Computed Variants of a Two-Helix Minibinder Against an FMN Reductase-Like Protein

The target is the NADPH-dependent FMN reductase-like domain-containing protein from Bacillota.

Target sequence: MKALILNGALKEDQELVAVSRFAEEILVQQGYEVDSILLREKEIGECIGCFDCWVKTPGICIINDYGRIIAEKIINSEFVLWLTPIAYGGYSSELKKAMDRIIPLLLPFFKKVQGEVHHKERYEKYPRVSVLGVMEEKDDEREEIFNCLIKRNALNWYNTYGGGILYKGVEGDMKNQLEEQLMLKEGSIC

Starting binder sequence, the first baseline: NYRLLYLLDYYSDLYFHLRGSRYYFEEQYGNNIPKELQQQLDDVTEQMDKVEQQIDEVIEKLQ

Predicted complex (target, then binder):
């Protein structure tokens, strides 16, 4: 079983690199073969909004860089973990940039789900996905916003199954929080 | 207000994807949309109108 860690840490987010190492250890202990990627170290151009990944080269972005490799790795994984710092409630710029480059994994067609429209699936099987954000300290408003973002992305990006928030602290505390977040539950969507 | 900024980001992203879908239909079929796809195009168009309304409401509240 393959797991993919996509780390959206910026240069100032050195502690998030350590979170990625803890996540890799935990997933290896669960029996995954883990691939861990620090997004800022890869050449990933921003999506230019052309939609040639639907019109001209269905399923493949026309930008030939590491963004293509990420899309391929995602569809070939059983579990994908996105890691991001939380400053203002949203994803880091590096993570958002990578997320925009996976549009080729979707069809240009929509279906209604729970009264909202969502992309139809291009593939028969998609990975289970979790998005974990890291905050300095508790903030009810930003936590609510981030949880809403995860929930909405789960509805929009195929079978995404959850996420949560990790709070910076003593190293042992962070690892315990991460273990709780990565505990597999059959059929859980949260 | 972080909630309004979140909603603006969310609806703007959804609008972007819906516009991409309409662009796909235009490039593939022009004015000759197959009957079996007309409902999908209508659904995308309807959702774009709804999302545009939501964006306008959020922008108004931010002012």
């Amino acid at each position: 079983m393959k797991a993919l860690i996509l780390n959206g840490a910026l240069k100032e987010d050195q502690e998030l690199v350590a979170v990625s190492r803890f996540a890799e250890e935990i997933l290896v202990q669960q029996g995954y073969e883990v691939d861990s990627i620090l997004l800022r170290e890869k050449e990933i151009g921003e999506c230019i909004g052309c939609f040639d990944c639907w019109v001209k080269t269905p399923g493949i972005c026309i930008i030939n860089d590491y963004g293509r490799i990420i899309a391929e790795k995602i569809i070939n994984s059983e579990f994908v973990l996105w890691l991001t710092p939380i400053a203002y409630g949203g994803y880091s710029s590096e993570l958002k940039k990578a997320m925009d480059r996976i549009i080729p994994l979707l069809l240009p067609f929509f279906k209604k789900v729970q009264g909202e429209v969502h992309h139809k699936e291009r593939y028969e099987k998609y990975p289970r996905v979790s998005v974990l954000g890291v905050m300095e300290e508790k903030d009810d408003e930003r936590e609510e916003i981030f949880n809403c973002l995860i929930k909405r992305n789960a509805l929009n990006w195929y079978n995404t199954y959850g996420g949560g928030i990790l709070y910076k602290g003593v190293e042992g505390d962070m690892k315990n929080q991460l273990e709780e977040q990565l505990m597999l539950k059959e059929g859980s969507i949260c | 207000n972080y909630r309004l900024l979140y909603l603006l980001d969310y609806y703007s992203d959804l609008y972007f994807h819906l516009r991409g879908s309409r662009y796909y239909f235009e490039e593939q079929y022009g004015n000759n949309i197959p009957k079996e796809l007309q409902q999908q195009l209508d659904d995308v168009t309807e959702q774009m109108d709804k999302v545009e309304q939501q964006i306008d409401e959020v922008i108004e509240k931010l002012q």

All structures and binding outcomes described here are computed predictions, not assay results.

1. The first variant carries L18R, a mutation in the binder's helix 1. It is predicted to bind much more tightly than the starting design, so it becomes the baseline. The gain does not come from closer contact at position 18: Leu18 rests against the target's Phe110, a strand residue, whereas Arg18 hardly meets it. The modelled improvements lie elsewhere in helix 1. Binder Arg19 now hydrogen-bonds to the backbone of the target's Gly49, Tyr23 hydrogen-bonds to Asp52, and Arg3 reaches Ile145. Asp13 loses its salt bridge with Lys96, but also its proximity to the like-charged Asp100. The new polar contacts may account for the result, though the pose cannot prove it.

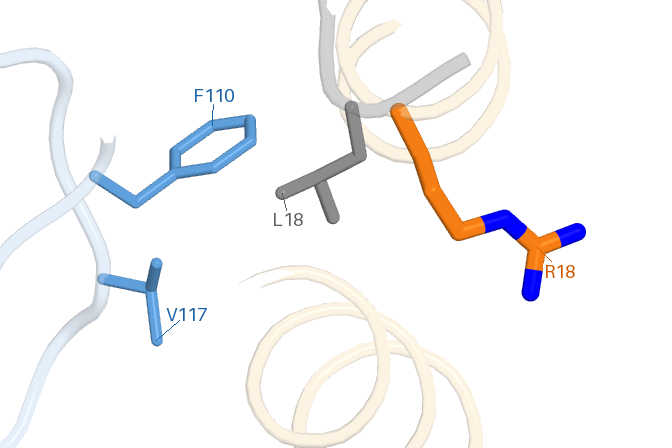
Close-up of L18R, with the old side chain in gray, the new one in orange, and the target's Phe110 and Val117 in blue. In every panel, a dashed line is a polar contact in that particular model; the text counts only contacts that most of the models share.

2. The next variant is R3I, near the start of helix 1. Predicted binding is essentially unchanged, and the baseline stays as it is. In the baseline, Arg3 lies against the target's Ile145, on a helix. Ile3 keeps that contact, and nearby Leu5 of the binder gains one with Tyr88. The mutation trades a long, charged side chain for a smaller, nonpolar one. Since Ile145 is itself nonpolar, isoleucine is a reasonable partner for it, which probably explains why the charge can go at little predicted cost.

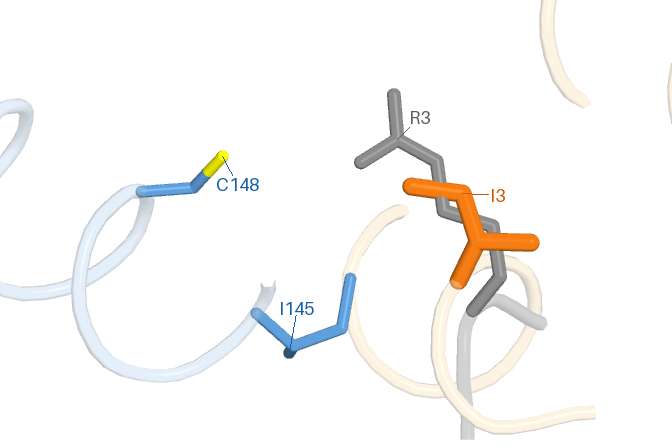
Close-up of R3I beside the target's Ile145 and Cys148.

3. This variant combines E27V, late in helix 1, with Q40N in helix 2. It is predicted to bind more weakly, and neither mutation is kept. The direct contacts survive: Val27 still touches the target's Val55, while Asn40 still hydrogen-bonds to the backbone of Phe110 and also touches Phe109. The losses appear elsewhere on the binder. Tyr6 no longer hydrogen-bonds to Arg152, Arg19 no longer hydrogen-bonds to the backbone of Gly49, and Tyr23 leaves Phe51. Asp13 regains its salt bridge with Lys96, but close to Asp100 again. The lost polar contacts may contribute to the drop, but which mutation is responsible remains open.

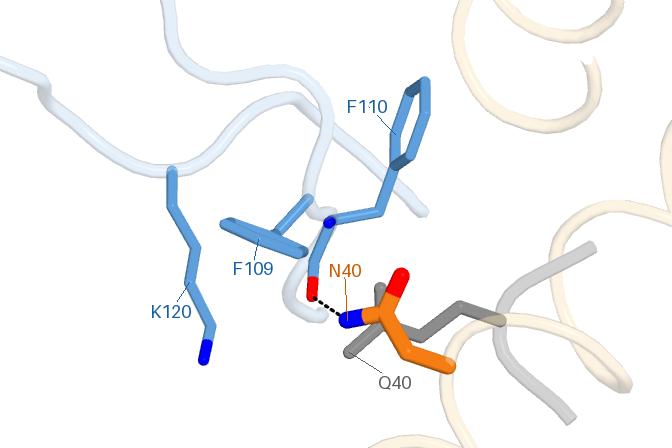
Close-up of Q40N beside the target's Phe109, Phe110 and Lys120.

4. Here Y24F removes a single hydroxyl group from helix 1. Predicted binding hardly moves, and the baseline is retained. Tyr24 sits among the target's Trp54, Val55, Pro108 and Phe109, and Phe24 touches all four as well. The aromatic ring therefore seems to supply what this largely nonpolar site uses, with no hydrogen bond from the hydroxyl in the modelled contacts. Gln47 in helix 2 loses its contacts with Glu116 and Val117 in this pose, yet the prediction does not suffer, a useful warning against reading too much into any one lost contact.

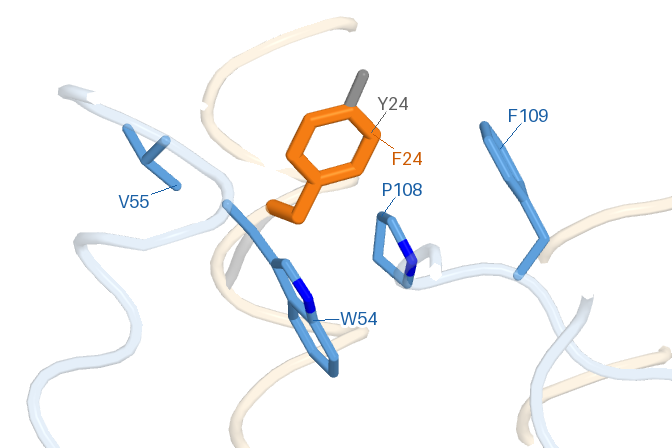
Close-up of Y24F among the target's Trp54, Val55, Pro108 and Phe109.

5. The fifth variant is G20K, which places a long, charged side chain where helix 1 had none. It is predicted to bind much more weakly, so glycine remains in the baseline. Gly20 lies close to the target's Phe51 and Trp54 with only marginal contact. Lys20 touches both more fully, and Asp13 gains a salt bridge with Arg152. In exchange, Phe16 leaves Phe51, Arg19 loses its hydrogen bond to the backbone of Gly49, and Tyr23 loses its hydrogen bond to Asp52. The likely reason is size: the bulkier residue appears to disturb its neighbours' contacts.

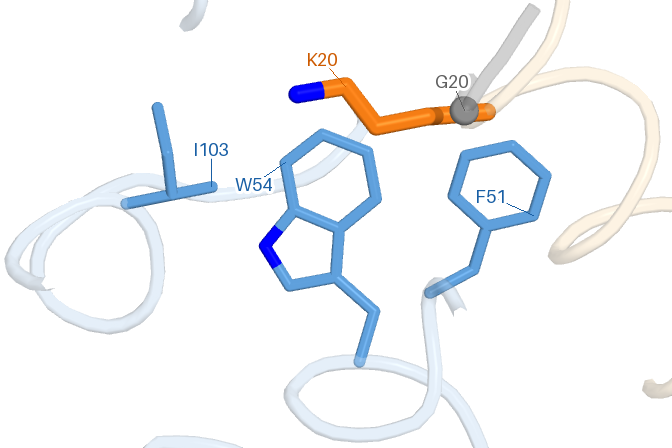
Close-up of G20K beside the target's Phe51, Trp54 and Ile103.

6. Two helix 1 mutations come together here, Y23R and F25L. Predicted binding is weaker, and the baseline does not change. Tyr23 touches the target's Phe51 and Val55 and hydrogen-bonds to Asp52. Arg23 forms a salt bridge with Asp52 and a hydrogen bond to the backbone of Cys50, but it gives up Phe51 and comes near the positively charged Lys56. Leu25 keeps Phe109 and loses Pro108. Losing aromatic contact and approaching a like charge may outweigh the new salt bridge, although the share owed to F25L is unknown. Gln47 also loses its contacts, as it does with Y24F.

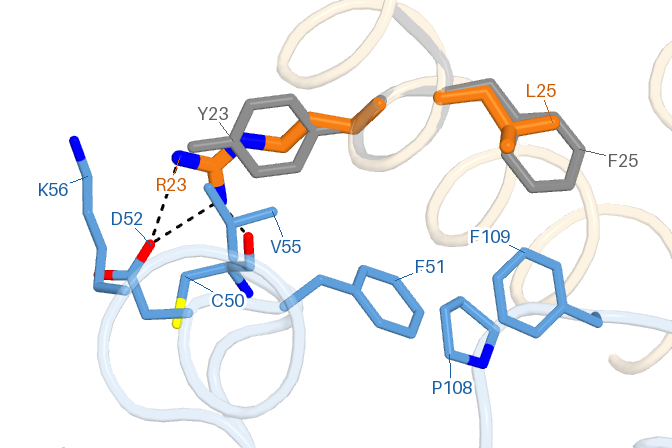
Close-up of Y23R and F25L, with the target's Cys50, Phe51, Asp52, Val55, Lys56, Pro108 and Phe109.

7. R3I returns in this variant, now joined by E27Y. The pair is predicted to bind about as well as the baseline, which stays in place. Ile3 again touches the target's Ile145, and Tyr27 touches Val55 just as Glu27 does. Val55 is nonpolar, so an aromatic residue beside it is chemically sensible, but it brings no predicted advantage here. The result also agrees with the earlier R3I variant: position 3 appears to tolerate either side chain.

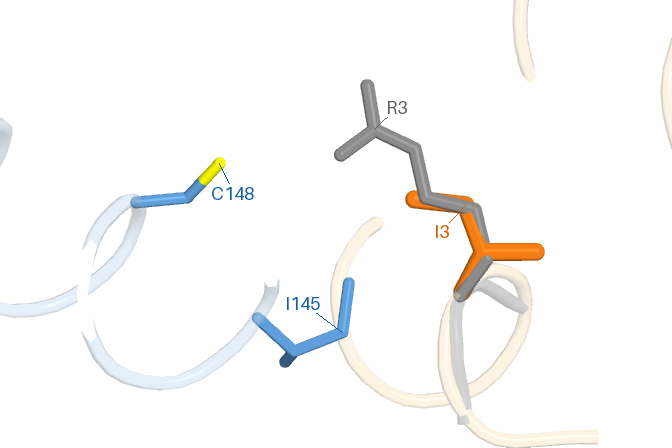
Close-up of R3I, from the variant that also carries E27Y, beside the target's Ile145 and Cys148.

8. This variant joins Y10W and F16H, both in helix 1. It is predicted to bind more tightly, and both mutations enter the baseline. Tyr10 touches the target's Arg152; the larger Trp10 touches Arg152 and also Glu116. At position 16, Phe16 meets Gly49, Phe51 and Ile103, whereas His16 only grazes Phe51. His17, next to it, gains contact with Phe51. The broader reach of tryptophan may help, while the benefit of histidine is hard to see from contacts alone. Because the mutations arrive together, neither can be credited separately.

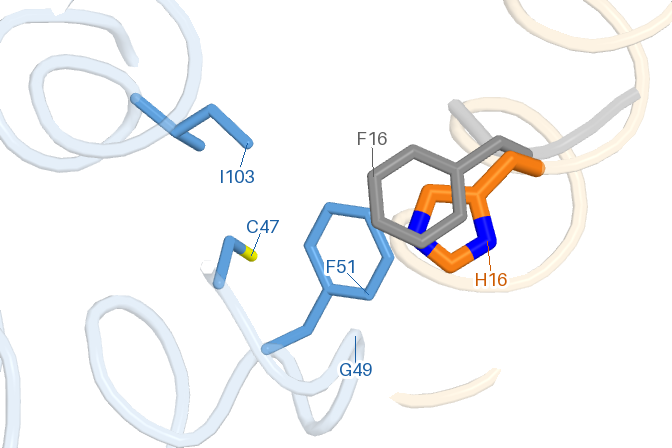
Close-up of F16H beside the target's Cys47, Gly49, Phe51 and Ile103.

9. E57K reverses a charge far along helix 2. Predicted binding is about the same, and the baseline carries on without it. Neither Glu57 nor Lys57 makes a steady contact with the target, so the interface offers this charge change little to act on. That fits the neutral result: a surface residue away from the partner can often vary without altering modelled binding.

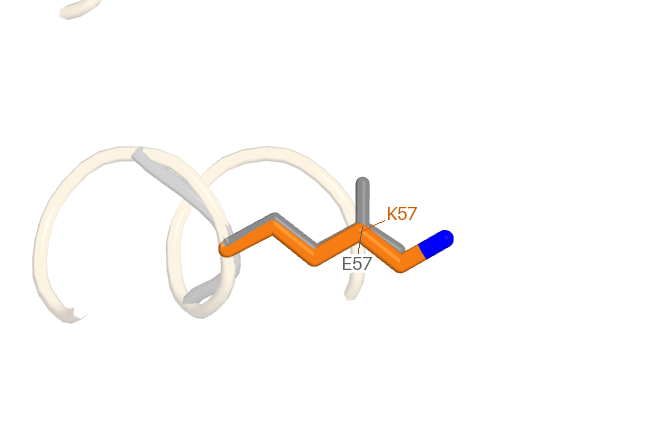
Close-up of E57K, where no target residue is close enough to be drawn.

10. The tenth variant pairs S21Q with Y23V in helix 1. It is predicted to bind much more weakly, and the baseline is unaltered. Gln21 still hydrogen-bonds to the backbone of the target's Pro108 and still touches Phe110, though it no longer rests against Pro108 itself. The larger change is at position 23. Val23 loses both Phe51 and the hydrogen bond to Asp52, and is left with a marginal contact to Val55. Valine has neither the ring nor the polar group of tyrosine, which plausibly explains part of the fall, but S21Q cannot be ruled out as a contributor.

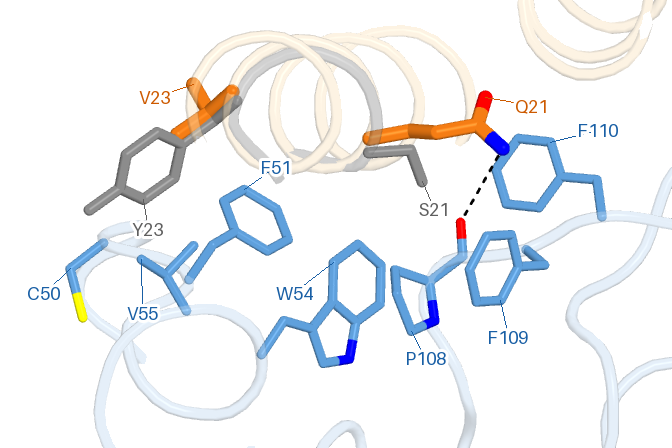
Close-up of S21Q and Y23V, with the target's Cys50, Phe51, Trp54, Val55, Pro108, Phe109 and Phe110.

11. H16P and H17Y are introduced side by side in the middle of helix 1. Predicted binding is much weaker, and both histidines stay in the baseline. Pro16 actually touches the target's Phe51 more than His16 does. Tyr17 keeps contact with Phe51, Ile103 and His119 but loses the hydrogen bond that His17 makes to His119. Farther away, Arg3 loses Ile145. Proline fits poorly inside a helix, so a disturbed helix 1 is a plausible cause, but the two mutations cannot be separated here.

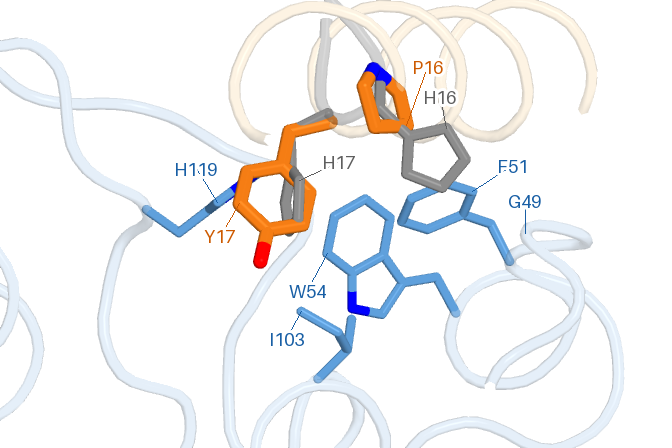
Close-up of H16P and H17Y, with the target's Gly49, Phe51, Trp54, Ile103 and His119.

12. D13P is a single mutation, also within helix 1. The variant is predicted to bind much more weakly, and Asp13 is retained. In the baseline, Asp13 forms salt bridges with the target's Lys96 and Arg152, both positively charged. Pro13 makes no steady contact at all. Asp9 also loses its salt bridge with Arg152, and Trp10 leaves Glu116. Proline both removes the negative charge and suits a helix badly; either effect could lower the prediction, and this variant does not tell them apart.

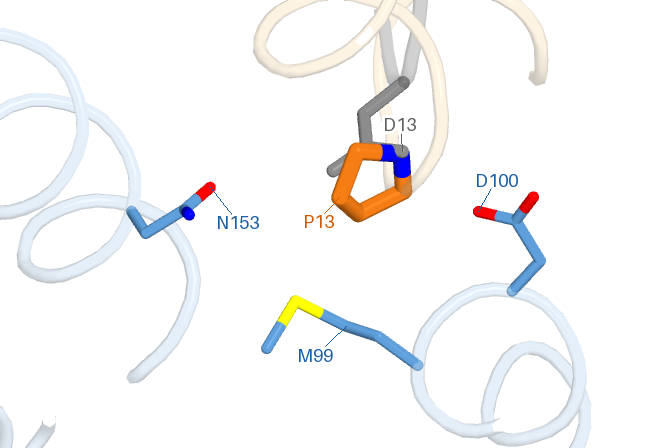
Close-up of D13P, with the old binder laid onto the new pose and the target's Met99, Asp100 and Asn153 drawn.

13. In helix 2, V44Q replaces a nonpolar side chain with a longer polar one. Predicted binding stays level, and the baseline keeps valine. Val44 touches the target's Phe110; Gln44 touches Phe110 and adds Val117. Meanwhile Trp10, on the other helix, loses Glu116. Glutamine is long enough to retain contact with this strand surface, which may be why the change in polarity makes little difference.

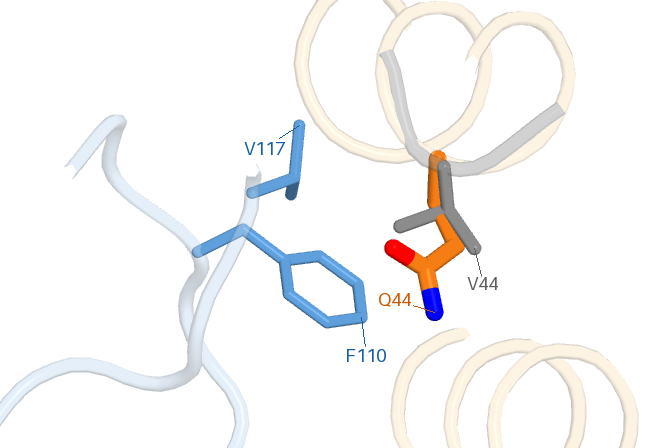
Close-up of V44Q beside the target's Phe110 and Val117.

14. This variant combines W10Y, which restores the original residue in helix 1, with L41A in helix 2. It is predicted to bind more weakly, so Trp10 and Leu41 remain. Tyr10 keeps the target's Arg152 but loses Glu116. Leu41 has only a marginal contact with Phe110, and Ala41 has none. Gln47 loses its hydrogen bond to the backbone of Val117, while Arg19 gains contact with Phe51. The smaller aromatic surface at position 10 may matter, but losing Glu116 is not a sufficient explanation, since V44Q loses that contact without a predicted penalty. The part played by L41A is unresolved.

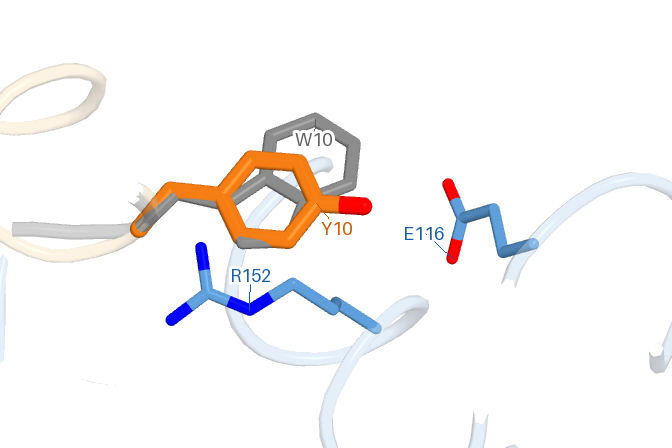
Close-up of W10Y beside the target's Glu116 and Arg152.

15. H17F tests position 17 by itself. Predicted binding is weaker, and histidine stays. Phe17 touches everything His17 does, namely the target's Phe51, Ile103 and His119, and adds Trp54 and Phe110. What it lacks is the hydrogen bond to His119. More nonpolar contact thus fails to bring tighter predicted binding, which suggests that the polar interaction is worth more at this spot. The H17Y variant, which loses the same hydrogen bond, is consistent with this reading.

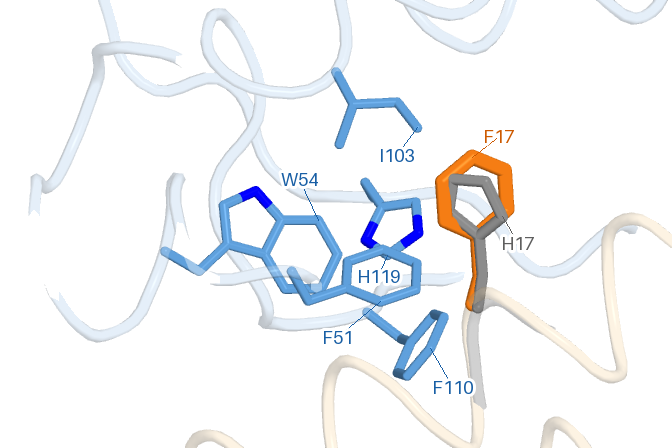
Close-up of H17F, with the target's Phe51, Trp54, Ile103, Phe110 and His119.

16. E27D in helix 1 and Q47L in helix 2 are made together. The variant is predicted to bind more weakly, and neither mutation is adopted. Asp27 still touches the target's Val55. Leu47 keeps Val117 but loses Glu116 and the hydrogen bond to the Val117 backbone, which a nonpolar side chain cannot make. That loss may contribute, yet Y24F loses the same Gln47 contacts with no predicted cost. The contacts therefore leave the cause uncertain.

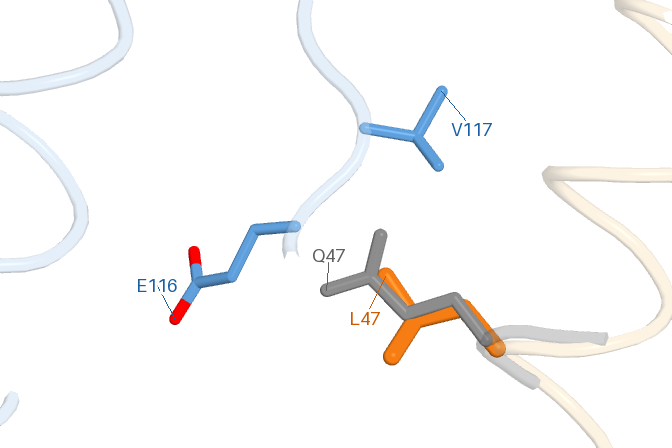
Close-up of Q47L beside the target's Glu116 and Val117.

17. The final variant carries L41R and E46D, both in helix 2. Predicted binding is weaker, and the baseline stands. Leu41 is only marginally in contact with the target's Phe110, and Arg41 has no steady contact. Position 46 touches nothing steadily before or after the mutation. So little changes at the interface that the contacts do not explain the result.

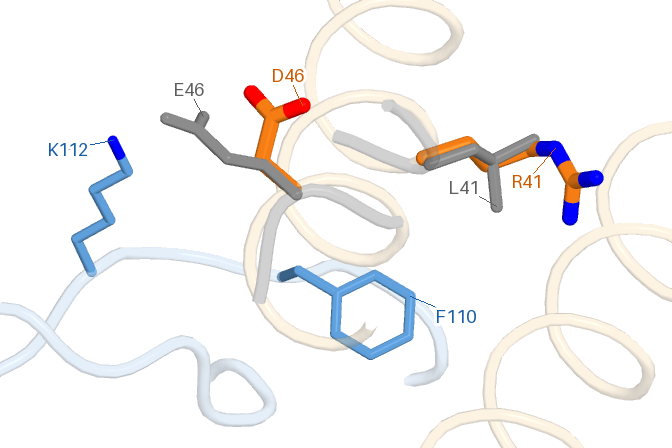
Close-up of L41R and E46D, with the target's Phe110 and Lys112.

The best design overall is therefore the baseline reached with Y10W and F16H, added to L18R. It is predicted to bind much more tightly than the starting design.

Final binder sequence: NYRLLYLLDWYSDLYHHRRGSRYYFEEQYGNNIPKELQQQLDDVTEQMDKVEQQIDEVIEKLQ

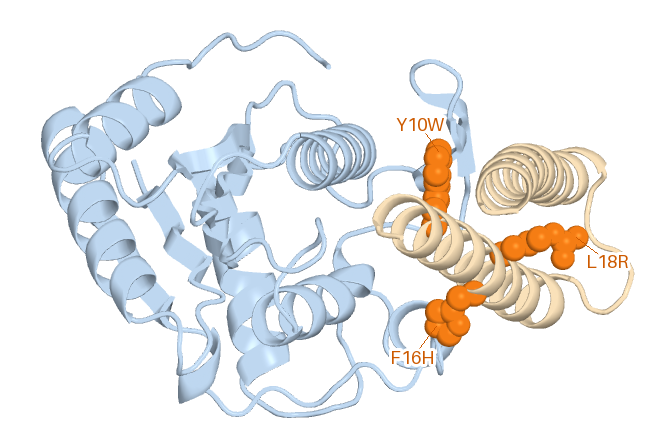
The whole final complex, with the target in pale blue, the binder in pale orange, and the side chains that differ from the start as orange spheres.

What this target wants from a binder

The predictions favor a helix 1 that mixes aromatic, polar and charged side chains. Position 17 gives one of the clearest lessons: histidine, which hydrogen-bonds to the target's His119, is preferred over phenylalanine despite the latter's extra contacts. Position 18 favors arginine over leucine, although direct contact does not show why. Position 20 favors glycine, and a bulky lysine there is best avoided.

Position 23 appears to want tyrosine, which can touch Phe51 and Val55 while hydrogen-bonding to Asp52; arginine and valine both accompany weaker predictions, though always with a second mutation. Position 24 needs an aromatic ring against Trp54, Val55, Pro108 and Phe109, and phenylalanine serves as well as tyrosine. At position 13, a negative charge suits Lys96 and Arg152. Proline within helix 1 is a poor choice in both variants that contain it, even if other changes cloud the cause.

Tryptophan at 10 and histidine at 16 are favored as a pair, with their separate contributions unknown. Positions 3, 44 and 57 tolerate the substitutions tried. In helix 2, Gln40 and Gln47 offer polar contacts to the strand around Phe110 and Val117, but their individual value is unsettled, as is that of Leu41. The broader lesson is to match the chemistry of each site rather than simply add contacts.